# Side-chain changes in an antibody Fv modelled against a Verruc_Plancto-restricted protein

The surface covered by the binder comprised the target's N-terminal region, a helix bearing both hydrophobic and acidic side chains, the polar loop following it, and a second loop further along the chain. The target was a Verruc_Plancto-restricted protein from a Planctomycetota bacterium. All structures and binding outcomes described here were computed, and none was measured.

Target sequence: MNDALEERLGTLCRRDPRYTRNAYTFVLEALDRTIQRLEAARTTSRHVGGKELLAGIRDFGRERFGPMAKEVFNHWGVLATEDFGQIVFNMISIGLLQRRPQDSIQDFADGYDFERVFERDYRVRVPWEELKS

Starting Fv: VH: DVQLQESGPSLVKPSQTLSLTCSVTGDGDTFLEQSWIRKFPGNRLEYMGYVRFSGSTNYNPSLKSRISITRDTSKNQYYLDLNSVTTEDTATYYCANDIISYWGQGTLVTVSA VL: DIVLTQSPATLSVTPGNSVSLSCRASQSIKQSLHWYQQKSHESPRLLIKFANQLVSGIPSRFSGSGSGTDFTLSINSVETEDFGMYFCQQDEGAPLTFGGGTKLEIK

Residues were numbered sequentially along each chain, not by an antibody scheme. Binder residues carry the prefix VH or VL, and unprefixed residues belong to the target. Each trial was built on and compared with the best design so far, termed the reference.

## Trial 1: VL Q27E

The VL Q27E variant was predicted to keep the affinity of the reference. VL Gln27, in CDR-L1, only grazed Thr44, and the glutamate made no persistent contact, so its charge apparently found no partner. The change was not retained.

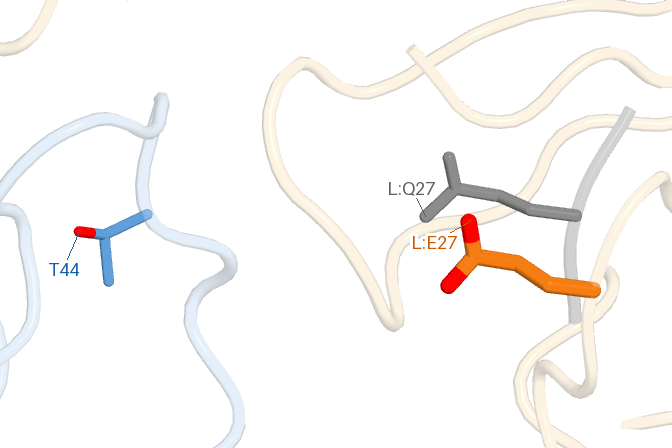
VL Q27E beside Thr44, with the old side chain in gray, the new one in orange and the target in blue. Throughout, dashed lines are the polar contacts of just the one model drawn; the text counts only contacts that most of the models share.

## Trial 2: VH D29L + VH R52L

Once VH D29L + VH R52L was in the sequence, predicted affinity was far lower. VH Asp29, in CDR-H1, had only brushed Ala4, whereas VH Arg52, in CDR-H2, had formed a salt bridge with Asp32. The variant could not be placed reliably on the target. Losing that bridge was a plausible cause, although the changes were not separated. Both were discarded.

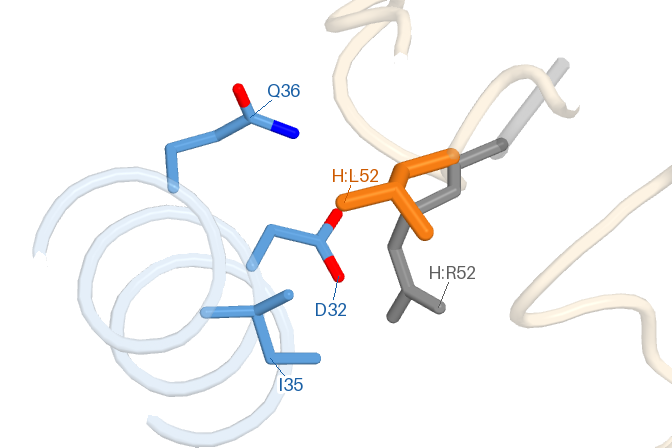
VH R52L with target residues Asp32, Ile35 and Gln36.

## Trial 3: VL A94V

When VL A94V was applied, modelled binding stayed flat. VL Ala94, in CDR-L3, had no stable contact, while the larger valine reached Glu39. Elsewhere, VH Arg52 rested against Asp32 but also approached the like-charged Arg46, possibly offsetting any gain. The reference was unchanged.

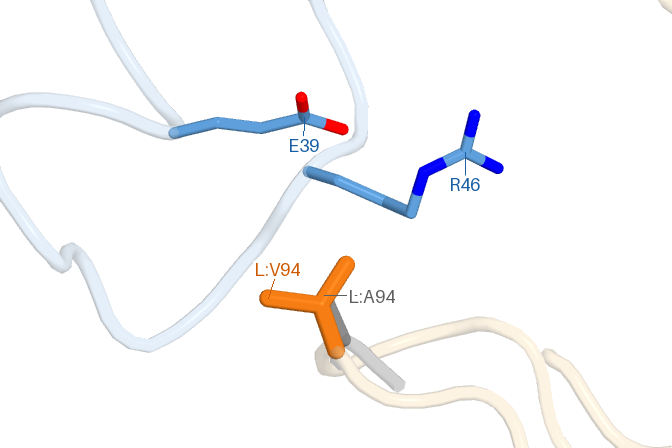
VL A94V with target residues Glu39 and Arg46.

## Trial 4: VL K30Q + VL F50Y

VL K30Q + VL F50Y was expected to leave binding much as it was. In CDR-L1, VL Gln30 turned a marginal contact with Gln102 into a hydrogen bond. In CDR-L2, VL Tyr50 preserved the phenylalanine's packing against Arg100 and Pro101 and extended it to His47 and Gln98. The extra contacts brought no evident benefit, and neither change was kept.

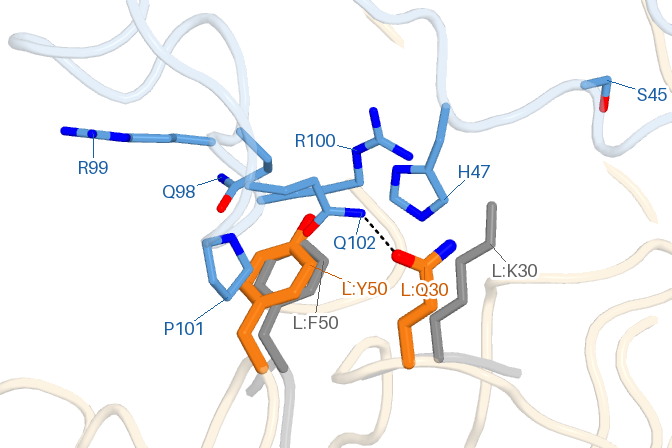
VL K30Q + VL F50Y with target residues Ser45, His47 and Gln98 through Gln102.

## Trial 5: VH N58S

The binder bearing VH N58S was predicted to engage the target about as tightly as the reference did. In CDR-H2, serine lost the asparagine's packing against Glu39 but preserved the hydrogen bond, suggesting that this packing was dispensable. VH Asn58 remained.

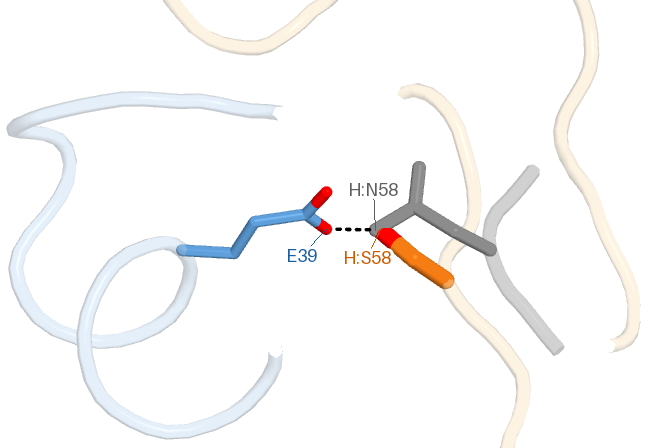
VH N58S with target residue Glu39.

## Trial 6: VH E33D + VL A94E

The VH E33D + VL A94E variant was predicted to lose much of its affinity. VH Glu33, in CDR-H1, had formed a salt bridge with Arg46, while VL Ala94 had no lasting contact. No dependable bound arrangement emerged. The shorter aspartate may have fallen short of Arg46, or VL Glu94 may have repelled Glu39. Both changes were dropped.

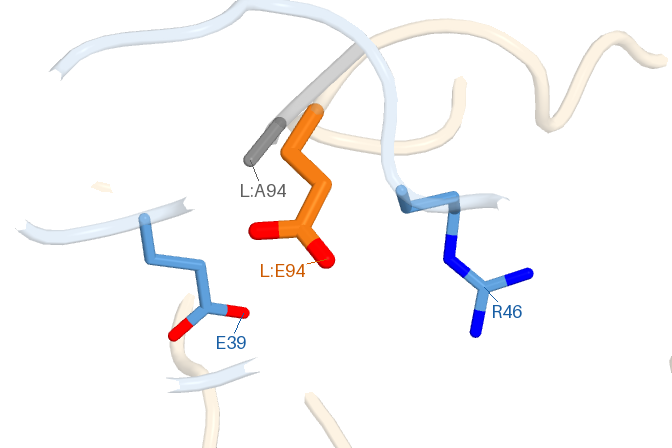
VL A94E with target residues Glu39 and Arg46.

## Trial 7: VH D29I + VL G93Y

With VH D29I + VL G93Y in the sequence, computed affinity was higher. VL Gly93, in CDR-L3, had only skimmed Thr44, whereas tyrosine lay along Thr43, Thr44 and Ser45. VH Ile29 remained peripheral, near Asn2 and Ala4. Elsewhere, VH Arg52 gained packing against Asp32 and Ile35, and VH Phe53 against Leu5, while VH Ser56 lost its hydrogen bonds to Asp32 and Gln36.

Covering the loop with an aromatic ring was a plausible explanation, but neither change was tested alone. This variant became the reference.

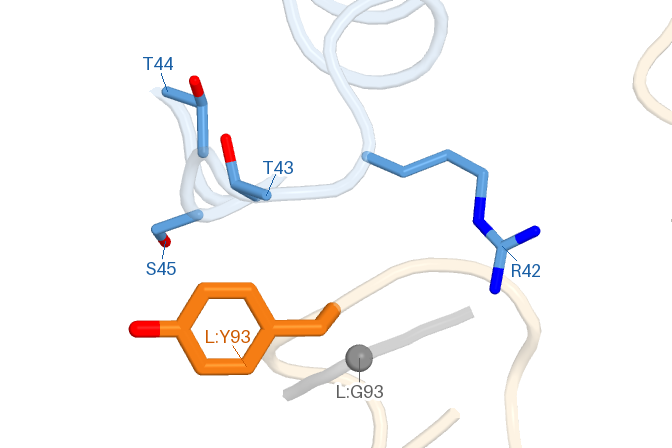
VL G93Y with target residues Arg42, Thr43, Thr44 and Ser45.

## Trial 8: VL Q53Y

When VL Q53Y was introduced, predicted binding held level. VL Gln53, in CDR-L2, had lightly touched Arg99 and Pro101, and tyrosine settled against Pro101. Aromatic rings often pair well with proline, but this contact may have been too peripheral to matter. The change was not adopted.

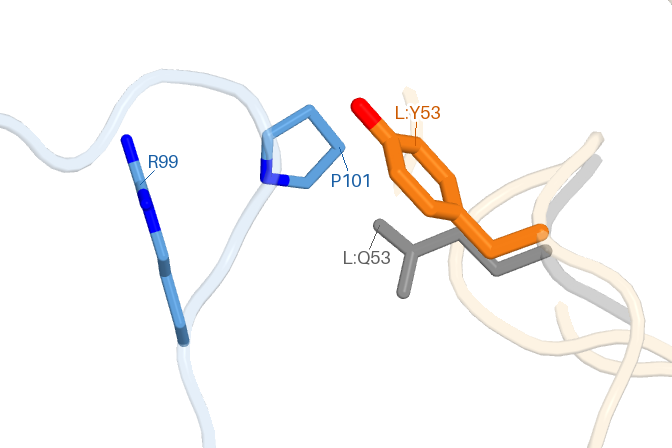
VL Q53Y with target residues Arg99 and Pro101.

## Trial 9: VH R52H + VH S56R

VH R52H + VH S56R was expected to weaken binding greatly. VH His52 still touched Asp32 but lacked the arginine's salt bridge and its contact with Ile35. Also in CDR-H2, VH Arg56 replaced a marginally engaged serine and bridged to Asp32, while lying against Gln36 and the like-charged Arg33. The backbones of VH Phe53 and VH Ser54 lost their hydrogen bonds to Asp32.

A relocated positive charge apparently could not substitute for the original network. The reference stood.

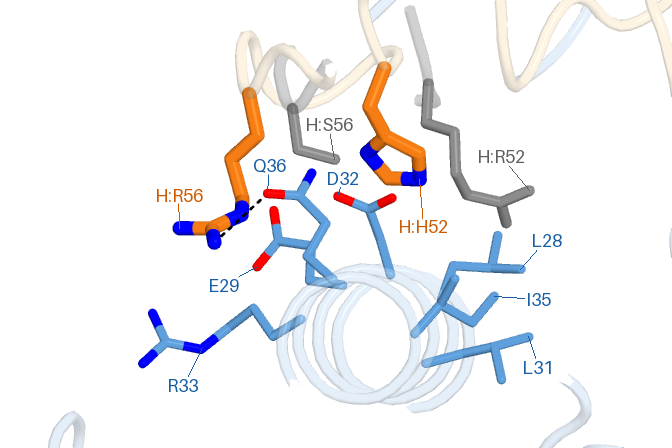
VH R52H + VH S56R with target residues including Asp32, Arg33, Ile35 and Gln36.

## Trial 10: VL Q31N

The binder bearing VL Q31N was modelled as engaging the target about as tightly as the reference. Shortening this CDR-L1 amide exchanged packing against Pro101 for a hydrogen bond to Gln102, seemingly an even trade. The change was not carried forward.

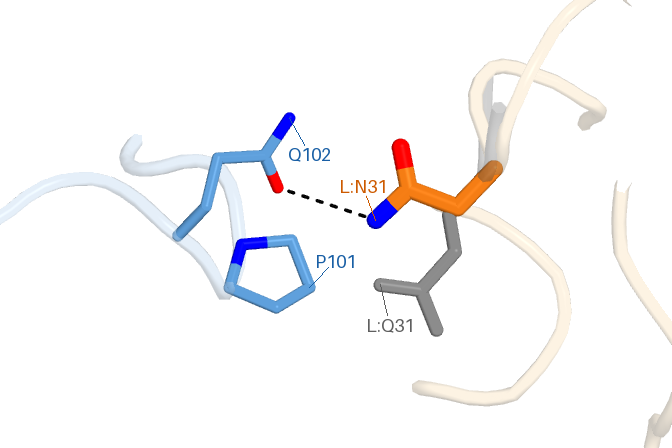
VL Q31N with target residues Pro101 and Gln102.

## Trial 11: VH N58L + VL L96K

The VH N58L + VL L96K variant was predicted to retain the reference's affinity. VH Leu58 still lay against Glu39 but gave up the hydrogen bond. In CDR-L3, VL Lys96 replaced leucine's packing against Arg46 with a nearby like charge. The contacts did not explain why these apparent losses were tolerated. Neither change was kept.

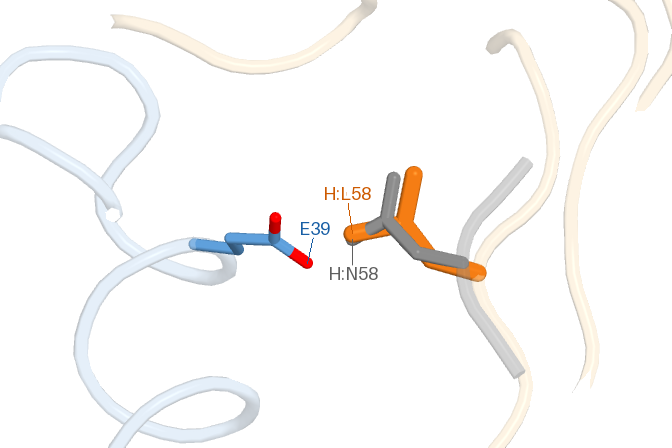
VH N58L with target residue Glu39.

## Trial 12: VL A94F

Once VL A94F was in place, predicted affinity was higher. In this reference, VL Ala94 already contacted Glu39, and phenylalanine did likewise. VH Leu32 additionally reached Leu97, and VH Ser56 rested against Gln36. The ring may have buried more surface than alanine or valine could, although valine had been tested in an earlier background. This variant became the reference.

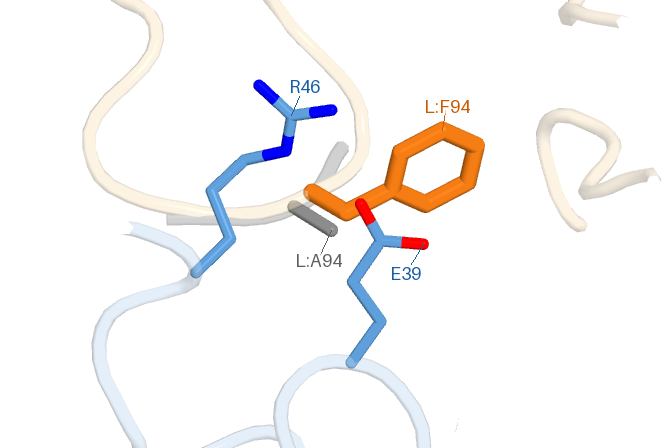
VL A94F with target residues Glu39 and Arg46.

## Trial 13: VH F31S + VH I100P

When VH F31S + VH I100P was applied, modelled binding went up. Neither position, in CDR-H1 and CDR-H3 respectively, contacted the target consistently before or after. The VH Ile29 backbone gained a hydrogen bond to Asn2 and VH Thr30 met Ala4, while the VH Gly28 backbone lost its bond to Arg8. These shifts did not clearly explain the gain, which may have reflected altered loop shape or rigidity. Both changes entered the reference.

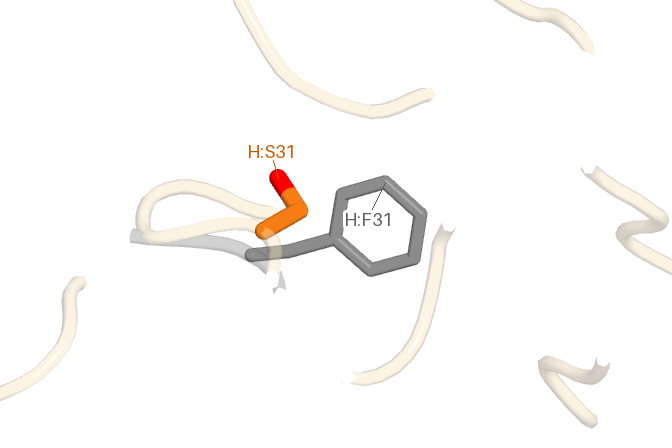
VH F31S, with no target residue near enough to be drawn.

## Trial 14: VH R52F + VL E92D

VH R52F + VL E92D was expected to weaken binding severely. VH Phe52 touched Asp32 without the former salt bridge or Ile35 contact. In CDR-L3, VL Asp92 preserved the hydrogen bonds to Ser45 and the Arg46 backbone but lost packing against Ser45. Hydrogen bonds from VH Ile29 to Asn2 and VH Thr30 to Arg8 also disappeared, although others formed elsewhere. Removal of the arginine was the likelier cause, but it was not isolated. Both changes were rejected.

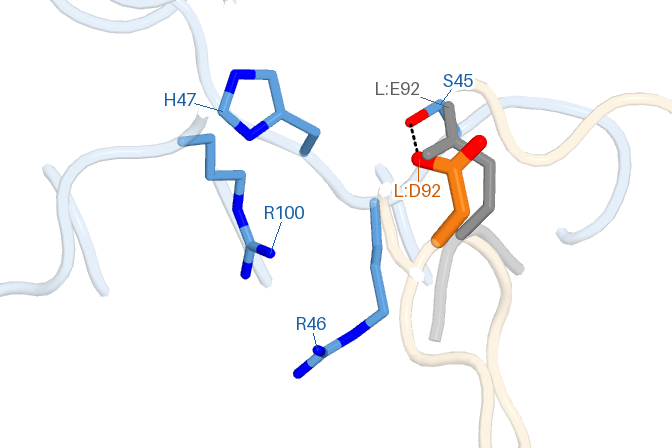
VL E92D with target residues Ser45, Arg46, His47 and Arg100.

## Final design: VH D29I + VH F31S + VH I100P + VL G93Y + VL A94F

The best design was that of trial 13, which also carried the changes from trials 7 and 12. It was predicted to bind far better than the starting Fv, and its interface was modelled with confidence.

Final Fv: VH: DVQLQESGPSLVKPSQTLSLTCSVTGDGITSLEQSWIRKFPGNRLEYMGYVRFSGSTNYNPSLKSRISITRDTSKNQYYLDLNSVTTEDTATYYCANDIPSYWGQGTLVTVSA VL: DIVLTQSPATLSVTPGNSVSLSCRASQSIKQSLHWYQQKSHESPRLLIKFANQLVSGIPSRFSGSGSGTDFTLSINSVETEDFGMYFCQQDEYFPLTFGGGTKLEIK

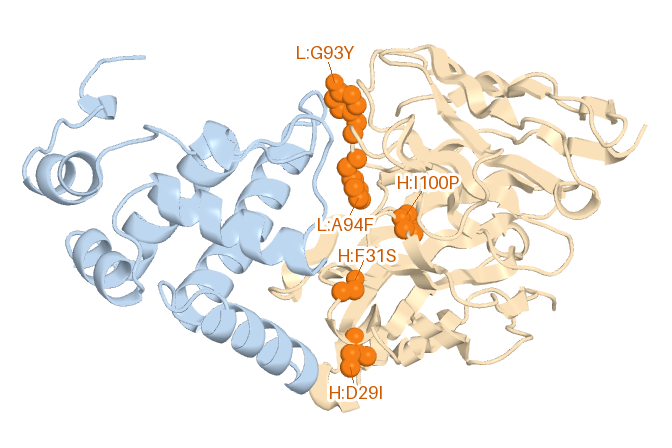
The final complex, with the target in pale blue, the binder in pale orange and side chains differing from the start as orange spheres.

## What the predictions favored

The predictions favored arginine at VH 52, paired with Asp32 and lying against Ile35, and glutamate at VH 33, paired with Arg46. Every variant replacing either fared far worse, though each carried a second change.

The best model also relied on positions that were never varied. Hydrophobic VH Leu32 and VH Phe53 covered the patch formed by Leu5, Leu28, Leu96 and Leu97. Polar VH Thr30, VH Ser54 and VL Asp91 hydrogen-bonded to Arg8, Asp32 and His47, respectively, and VH Tyr50 to Gln36 and Glu39.

Predicted gains came with aromatic side chains in CDR-L3: phenylalanine at VL 94 on its own, and tyrosine at VL 93 together with isoleucine at VH 29. Serine at VH 31 with proline at VH 100 also helped, probably indirectly. The changes tried in CDR-L1, in CDR-L2 and at VH 58 made little difference, even when they added contacts.

The results argued against disturbing either salt bridge and, more tentatively, against placing an acid beside Glu39 or a base beside Arg33.